Side-chain changes in a minibinder against RsfS

The target was RsfS, a bacterial ribosomal silencing factor. Its site comprised strands bearing aromatic and aliphatic side chains, a tyrosine-bearing helical stretch, and loops with several charged residues.

Target sequence: MSTHQSLAWALKAANAAEAKKGEDILILDMQDVTLVADYFVIVSGHNVIQVESIADAVEEALAEFGAELLHRSGRDRAHWVLLDYGSVVVHVFTDQERVYYNLERLWGDARWVPRKEAATIGGHVPPGSLAPS

Starting 93-residue minibinder: MRRRKMSNEEKLAELAKFVARMIDNGYDDEGLRAYMRLLRDIARQVLKEQGEDVVVVERFRVGKRTVRFRAIDEDGKLLAVYYVKNGKVREVQ

Predicted starting complex, target first:
């Protein structure tokens, strides 16, 4: 799977989470940290109901985009849901769980990928993909 | 908010604590699969830096403040047991 496809999946997940009012949405570039994942997407919800709603929306959006979900953890009433797509892993936390685990410290040497910059980066992209915006 | 780069050993210690906490909160092995892959990869990197080439399968907890994990070969043979204490990875003798 190409790095550009993984980035596209990460961006799609982030946009779906935002559409469900997910907050503090981060995309972390894990490529210098590990070989087993390209991006982590991290999203906060206010409560377990919103966490489930965000996770469902991300799953639906990525399924429409052709990404295969390998596993979903944190079914029903979870404070933390993981959506594992292999090269992209989406984390949806309640605010409390996110603060508790302090993921910014754990992954402090991963680069934050700005969503606006990622949409316009000049990296290798599929032919016919133009993003001057 | 850039911090000094963590060594692979430090990352392994922090990641192991993270996974142990999730297990304590009831997430099962299948639900943690992404993090178990990551734990194995970083554990391999630590062990490779020490001159070992092993497949590490890690899935256990011992207590609130201590996490143990196993270095296992391709055939499932236990090579060594490690624990994380005070942010350091030590081999169980």
């Amino acid at each position: 799977m190409s790095t550009h496809q993984s980035l596209a999946w990460a961006l799609k997940a982030a946009n779906a989470a935002e559409a469900k009012k997910g907050e503090d949405i981060l995309i972390l570039d894990m490529q210098d940290v590990t070989l087993v994942a390209d991006y982590f997407v991290i999203v906060s919800g206010h409560n377990v109901i919103q966490v489930e709603s965000i996770a469902d929306a991300v799953e639906e959006a990525l399924a429409e985009f052709g990404a295969e979900l390998l596993h979903r953890s944190g079914r029903d009433r979870a404070h933390w849901v993981l959506l594992d797509y292999g090269s992209v892993v989406v984390h949806v936390f309640t605010d409390q769980e996110r603060v508790y685990y302090n993921l910014e410290r754990l992954w402090g040497d991963a680069r934050w990928v700005p969503r606006k910059e990622a949409a316009t980066i000049g990296g290798h992209v599929p032919p016919g993909s133009l993003a001057p915006s | 908010m850039r911090r000094r780069k963590m060594s692979n050993e430090e990352k392994l210690a922090e990641l192991a604590k993270f996974v142990a906490r999730m297990i304590d909160n009831g997430y099962d092995d299948e639900g943690l699969r992404a993090y178990m892959r990551l734990l194995r990869d970083i554990a391999r990197q630590v062990l490779k830096e020490q001159g070992e080439d092993v497949v590490v399968v890690e899935r256990f907890r011992v207590g609130k403040r201590t996490v143990r994990f196993r270095a296992i070969d391709e055939d499932g043979k236990l090579l060594a047991v490690y624990y994380v204490k005070n942010g350091k990875v030590r081999e169980v003798q």

All structures and binding outcomes here came from computed models of the complex, not from measurements. Each trial changed the best binder so far, called the reference, and was compared with it.

1. The predicted effect of arginine 2 to leucine, methionine 6 to phenylalanine and glycine 31 to leucine was detrimental. These changes added hydrophobic bulk to the binder's N-terminal loop and second helix. Neither the start nor the variant docked convincingly, so no contacts explained the loss.

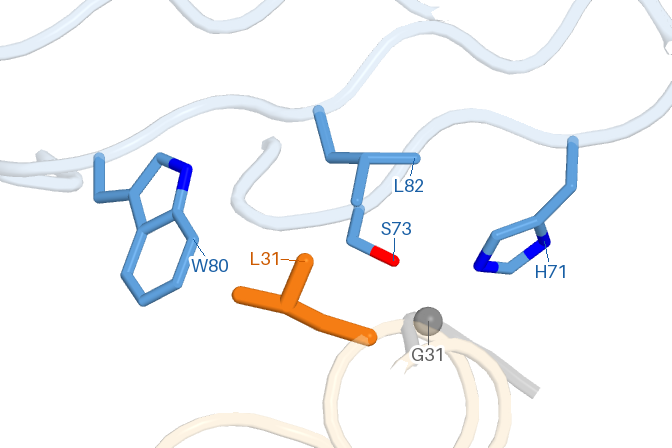
Glycine 31 to leucine (old side chain gray, new orange), with target His71, Ser73, Trp80 and Leu82 in blue. Throughout, dashed lines are the polar contacts of just the one model drawn; only those that persist from model to model count as bonds in the text.

2. The modelled outcome for methionine 6 to valine and tyrosine 35 to histidine was a loss. The binder's second helix received a smaller, more polar ring, but its placement on the target stayed uncertain, leaving the cause open.

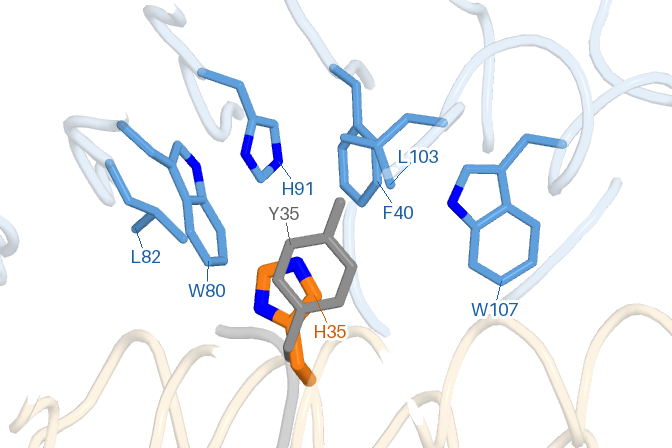
Tyrosine 35 to histidine, with target Trp80, Leu82, His91 and Trp107.

3. With tyrosine 35 to alanine and isoleucine 42 to proline, the binder was predicted to bind worse. No reliable complex emerged. Proline may have disrupted the second helix, though its effect could not be separated from losing the ring.

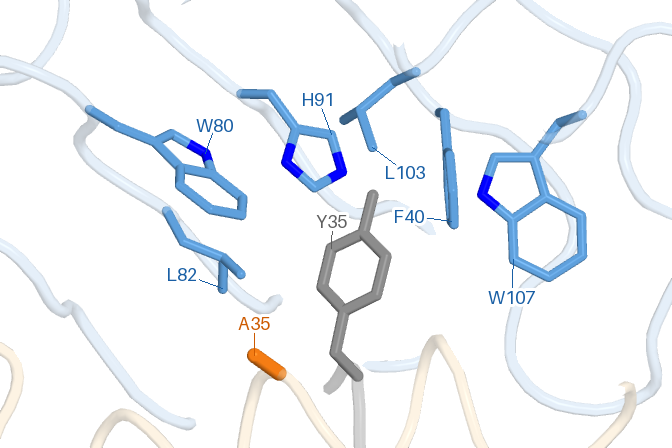
Tyrosine 35 to alanine, with target Trp80, Leu82, His91 and Trp107.

4. The computed effect of leucine 38 to phenylalanine and valine 55 to alanine was favorable. The binder now had a defined position, with Phe38 on its second helix nestled against target Thr34, Val36, Ala37, Phe40 and Trp107. Binder Ala55, on the first strand, made no lasting contact. The ring probably helped by filling a largely hydrophobic patch, although it was not tested alone. Both changes entered the reference.

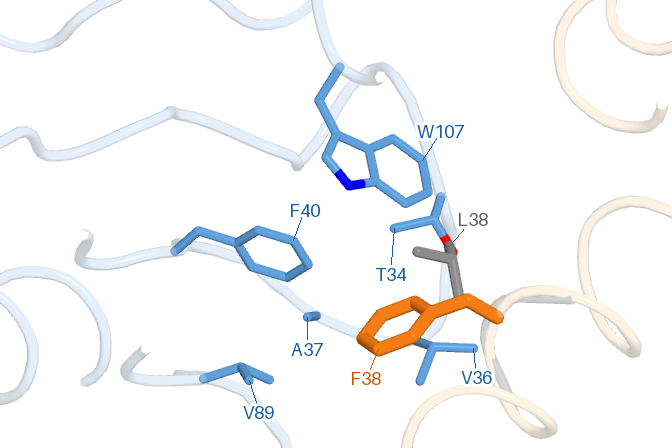
Leucine 38 to phenylalanine, with target Thr34, Val36, Phe40 and Trp107.

5. For asparagine 25 to phenylalanine and alanine 34 to histidine, the predicted outcome was a loss. Binder Asn25, on the first helix, had hydrogen-bonded to target Tyr100 and Tyr101, while binder Ala34 had rested on target Leu82. Docking became uncertain, perhaps because phenylalanine could not make those bonds or histidine crowded a tight spot.

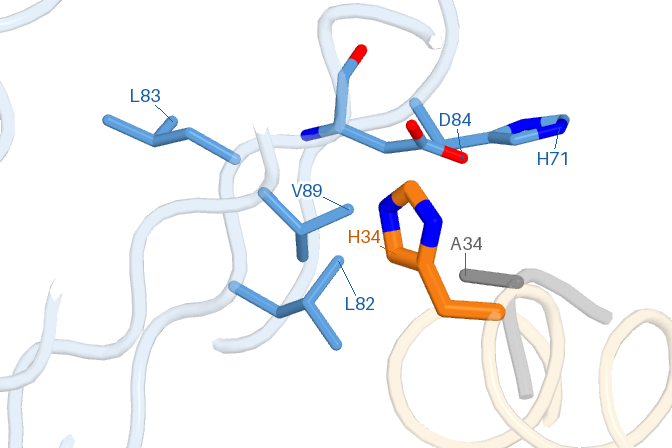
Alanine 34 to histidine, overlaid on the earlier design's pose, with target His71, Leu82 and Asp84.

6. With methionine 6 to arginine, the binder was expected to bind better. This loop residue kept its backbone hydrogen bond to target Asp109 and added packing and a salt bridge there, plus a hydrogen bond to the backbone of target Leu106. Binder Tyr35 gained contact with target Trp107, while binder Lys5 lost its packing and Lys11 its salt bridge with target Asp109. Arginine's reach and charge apparently outweighed those losses, and it was kept.

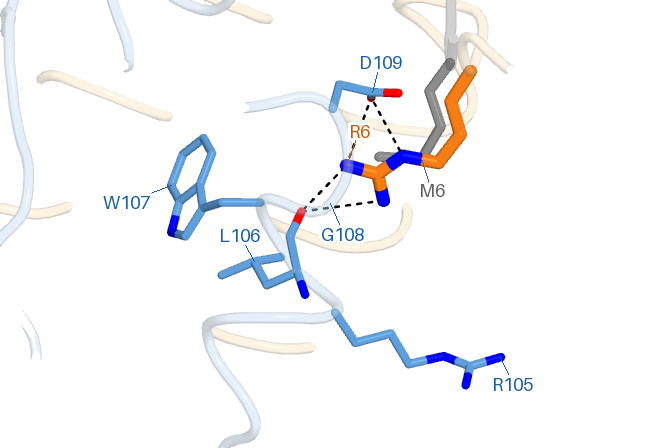
Methionine 6 to arginine, with target Leu106, Trp107 and Asp109.

7. The predicted effect of phenylalanine 18 to alanine, asparagine 25 to aspartate and glutamate 30 to aspartate was severely detrimental. Binder Phe18, on the first helix, had sat among target Trp80, Tyr101, Leu103 and Leu106. Binder Asn25 and Glu30 had hydrogen-bonded to the target's Tyr101 and Arg72 backbone, respectively. Emptying the hydrophobic cluster could explain why the variant found no clear placement, but no change was isolated.

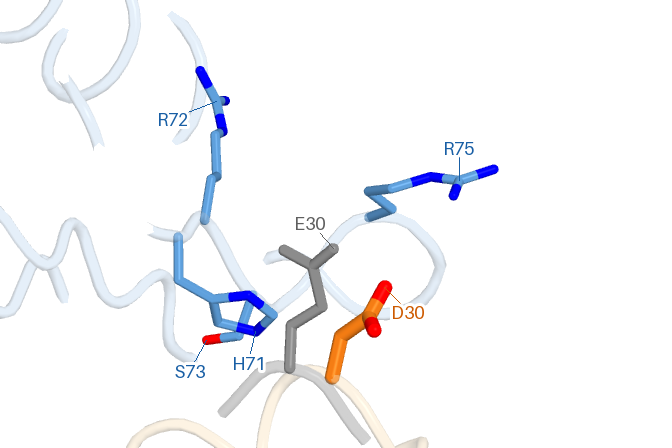
Glutamate 30 to aspartate, with target His71, Arg72 and Ser73.

8. The modelled outcome for glutamate 30 to aspartate, tyrosine 35 to arginine and glutamine 45 to alanine was a large loss. Binder Tyr35 had lain against target Trp80, Leu82, His91 and Trp107, while binder Glu30 and Gln45 had hydrogen-bonded to the target backbone at Arg72 and Val33. The complex became unreliable, possibly from putting charge into a mostly nonpolar patch while shortening two bonding side chains.

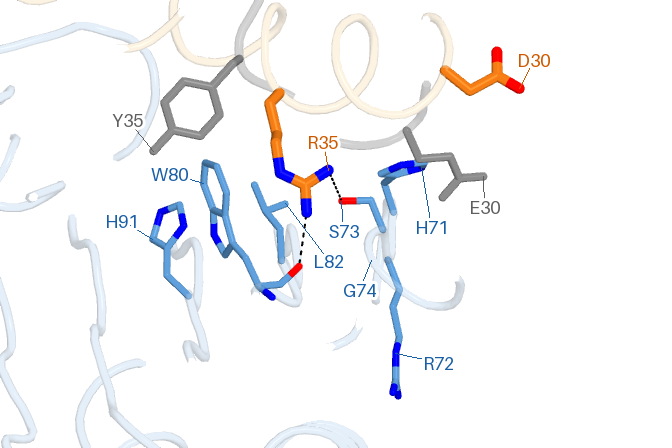
Tyrosine 35 to arginine and glutamate 30 to aspartate, with target Arg72, Trp80, Leu82 and His91.

9. With arginine 6 to glutamate, phenylalanine 18 to tyrosine and tyrosine 35 to arginine, predicted binding was far worse. No dependable docking remained. Glutamate could have repelled target Asp109, the former salt-bridge partner, while the new hydroxyl and arginine may have been costly to bury beside target Trp80.

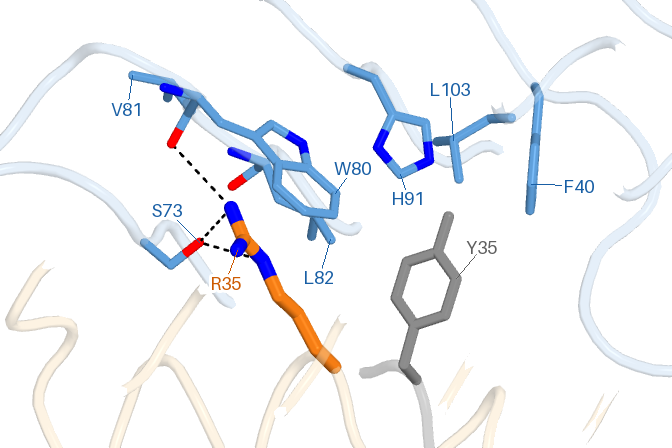
Tyrosine 35 to arginine, with target Phe40, Trp80, Leu82 and His91.

10. The computed effect of phenylalanine 18 to lysine and arginine 21 to glutamine was strongly detrimental. Binder Arg21 had leaned on target Tyr100 and hydrogen-bonded to the backbone of Tyr101. The binder lost its defined position, perhaps because glutamine fell short or because lysine suited Phe18's hydrophobic surroundings poorly.

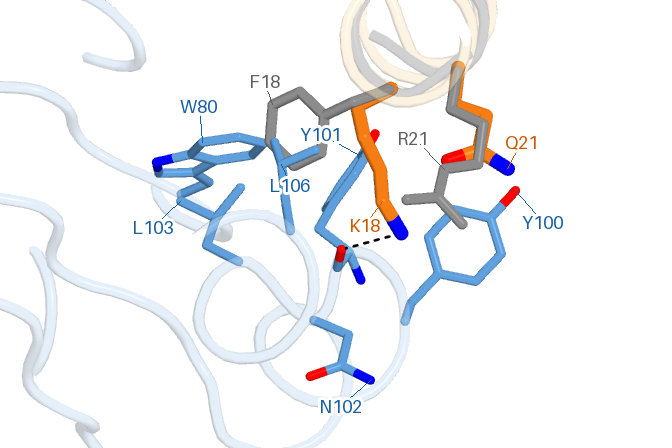
Phenylalanine 18 to lysine and arginine 21 to glutamine, with target Trp80, Tyr100, Tyr101 and Leu106.

11. For lysine 11 to phenylalanine, alanine 34 to glycine and aspartate 41 to glutamate, the predicted outcome was a heavy loss. Binder Lys11 had touched target Asp109, and binder Ala34 had touched target Leu82 and Asp84. Binder Asp41 had fitted against the target's Thr34 and Val36, hydrogen-bonding to Thr34 and the Leu35 backbone. Glutamate may have overreached, or glycine loosened the helix, but the model was too uncertain to say.

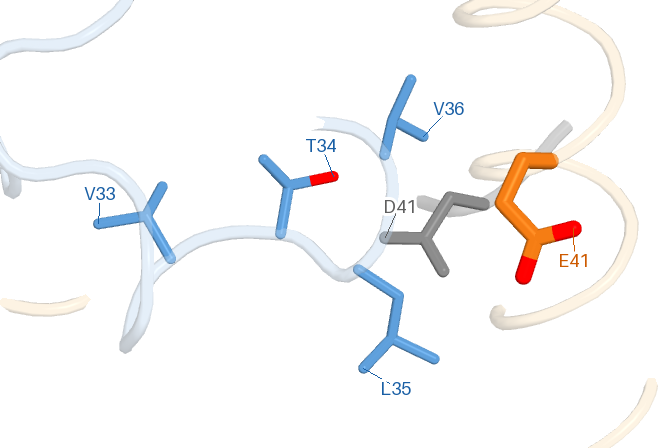
Aspartate 41 to glutamate, with target Thr34, Leu35 and Val36.

12. With phenylalanine 18 to tryptophan, alanine 34 to glycine and arginine 37 to tyrosine, the binder was expected to bind far worse. Its Arg37 had formed a salt bridge with target Asp84 and a hydrogen bond to the target's Val36 backbone. The missing charge, an oversized ring at position 18 or a more flexible helix could each explain why docking became unconvincing.

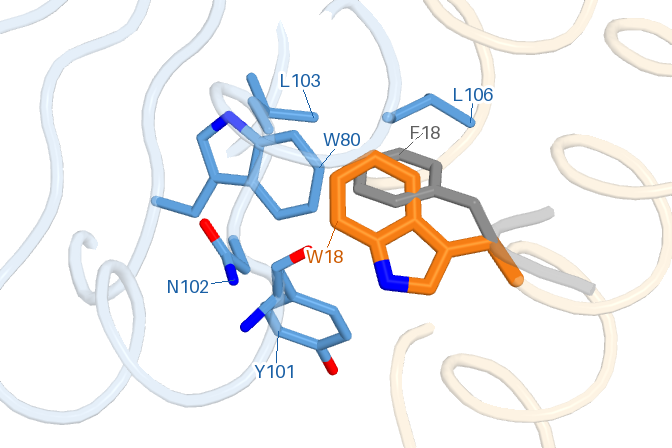
Phenylalanine 18 to tryptophan, with target Trp80, Tyr101, Leu103 and Leu106.

13. The predicted effect of glutamate 30 to valine, glycine 31 to asparagine and leucine 78 to valine was favorable. Binder position 30 traded its hydrogen bond to the target's Arg72 backbone for packing against His71, Arg72 and Ser73. Where glycine had only grazed target Ser73 and Leu82, asparagine hydrogen-bonded to Ser73 and the Trp80 backbone and pressed against Trp80 and Leu82. Binder Tyr27 shifted from target Ser73 and the Trp80 backbone toward Arg77, Glu97 and Tyr101. Binder loop position 78 made no consistent contact, so a closer fit of the second helix seemed the likelier cause. All three changes were kept.

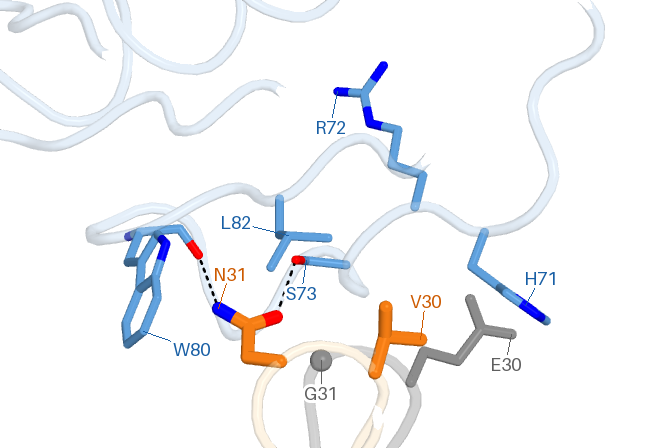
Glutamate 30 to valine and glycine 31 to asparagine, with target His71, Arg72, Ser73, Trp80 and Leu82.

14. The modelled outcome for aspartate 29 to tryptophan and phenylalanine 38 to tryptophan was a large loss. Binder loop residue Asp29 had formed a salt bridge with target Arg77, despite lying near target Asp76. The variant had no trustworthy placement, perhaps because that bridge vanished or because binder Trp38 overfilled the space beside target Val36, Phe40 and Trp107.

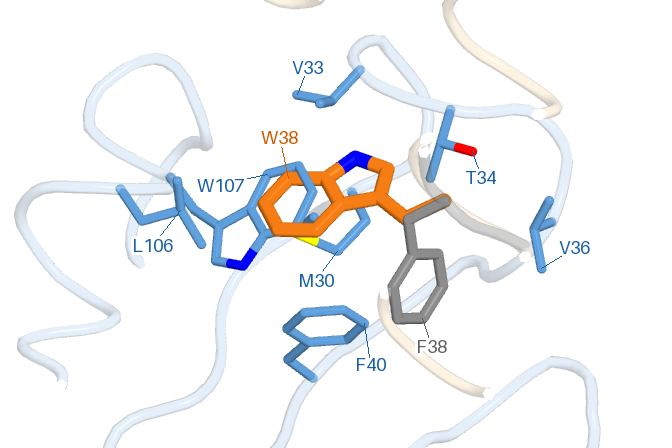
Phenylalanine 38 to tryptophan, overlaid on the earlier design's pose, with target Val36, Phe40 and Trp107.

15. With arginine 59 to asparagine, the binder was predicted to bind about the same. Neither side chain at this first-strand position steadily touched the target. Binder Asn25 picked up packing against target Tyr100, but the reference stood.

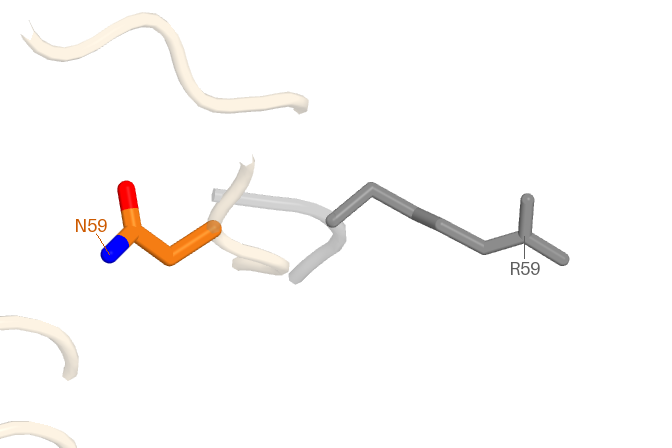
Arginine 59 to asparagine, with the old binder overlaid on the new pose and no target residue close enough to draw.

16. The computed effect of asparagine 25 to aspartate and tyrosine 83 to glutamate was strongly favorable. Binder Asp25 retained the hydrogen bonds to target Tyr100 and Tyr101 and added packing against Tyr100. Binder position 83, on the third strand, had no persistent contact, and binder Tyr35 lost a hydrogen bond to target His91. A carboxylate may have accepted stronger bonds from the tyrosines, although the contacts alone hardly explained so large a gain. Both changes were kept, and the result suggested that aspartate's companions had caused the loss in trial 7.

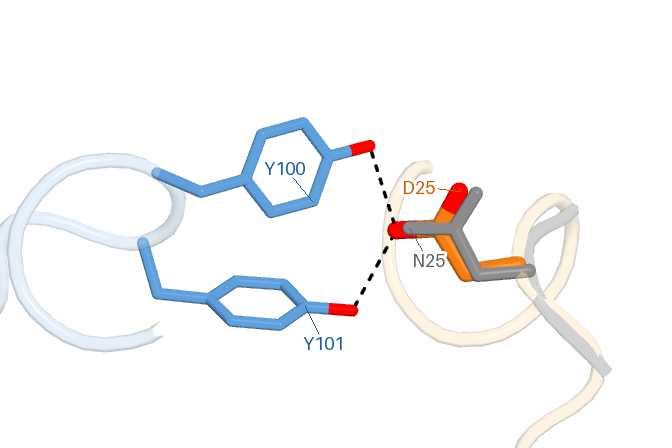
Asparagine 25 to aspartate, with target Tyr100 and Tyr101.

17. For arginine 21 to phenylalanine, the predicted outcome was a loss. The ring still lay against target Tyr100 and Tyr101 but could not replace arginine's hydrogen bond to the Tyr100 backbone, a likely reason for the decline. Binder Arg37 also lost packing against target Val36, while binder Tyr35 regained its bond to target His91. The change was dropped.

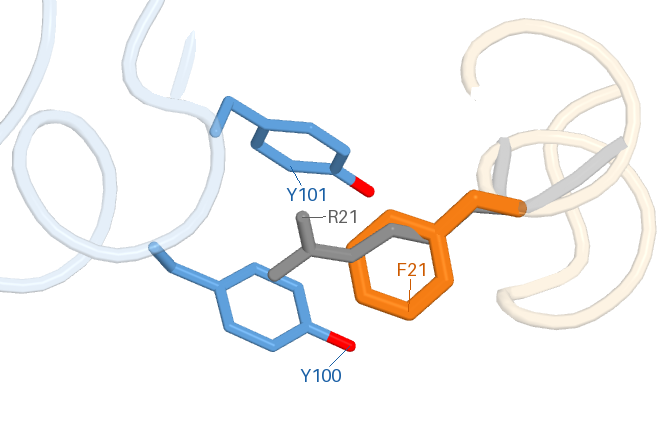
Arginine 21 to phenylalanine, with target Tyr100 and Tyr101.

The best design came from trial 16 and also carried the changes from trials 4, 6 and 13. It had a confidently modelled interface and far better predicted binding than the start.

Final sequence: MRRRKRSNEEKLAELAKFVARMIDDGYDDVNLRAYMRFLRDIARQVLKEQGEDVAVVERFRVGKRTVRFRAIDEDGKVLAVYEVKNGKVREVQ

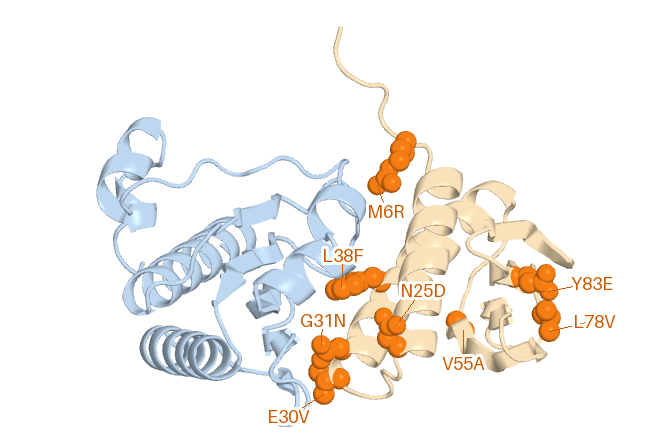
The final complex, with the target pale blue, the binder pale orange and side chains differing from the start as orange spheres.

Against RsfS, the predictions favored an aromatic core of binder Phe18, Tyr35 and Phe38 covering the target surface around Phe40, Trp80, Leu82 and Trp107, with a small Ala34 alongside. Around it, they favored binder Arg6 at target Asp109, Arg21 and Asp25 at the target's tyrosine pair, and Val30 and Asn31 near target Ser73. The best model also retained salt bridges from binder Asp28 and Asp29 to target Arg77 and from binder Arg37 to target Asp84, plus a hydrogen bond from binder Asp41 to target Thr34.

The predictions disfavored trading the hydrogen-bonding Arg21 for phenylalanine. They also went against variants that shrank, charged or further enlarged the core aromatics, or introduced glycine or proline into the second helix, although those changes always came in combination and their individual costs remained uncertain.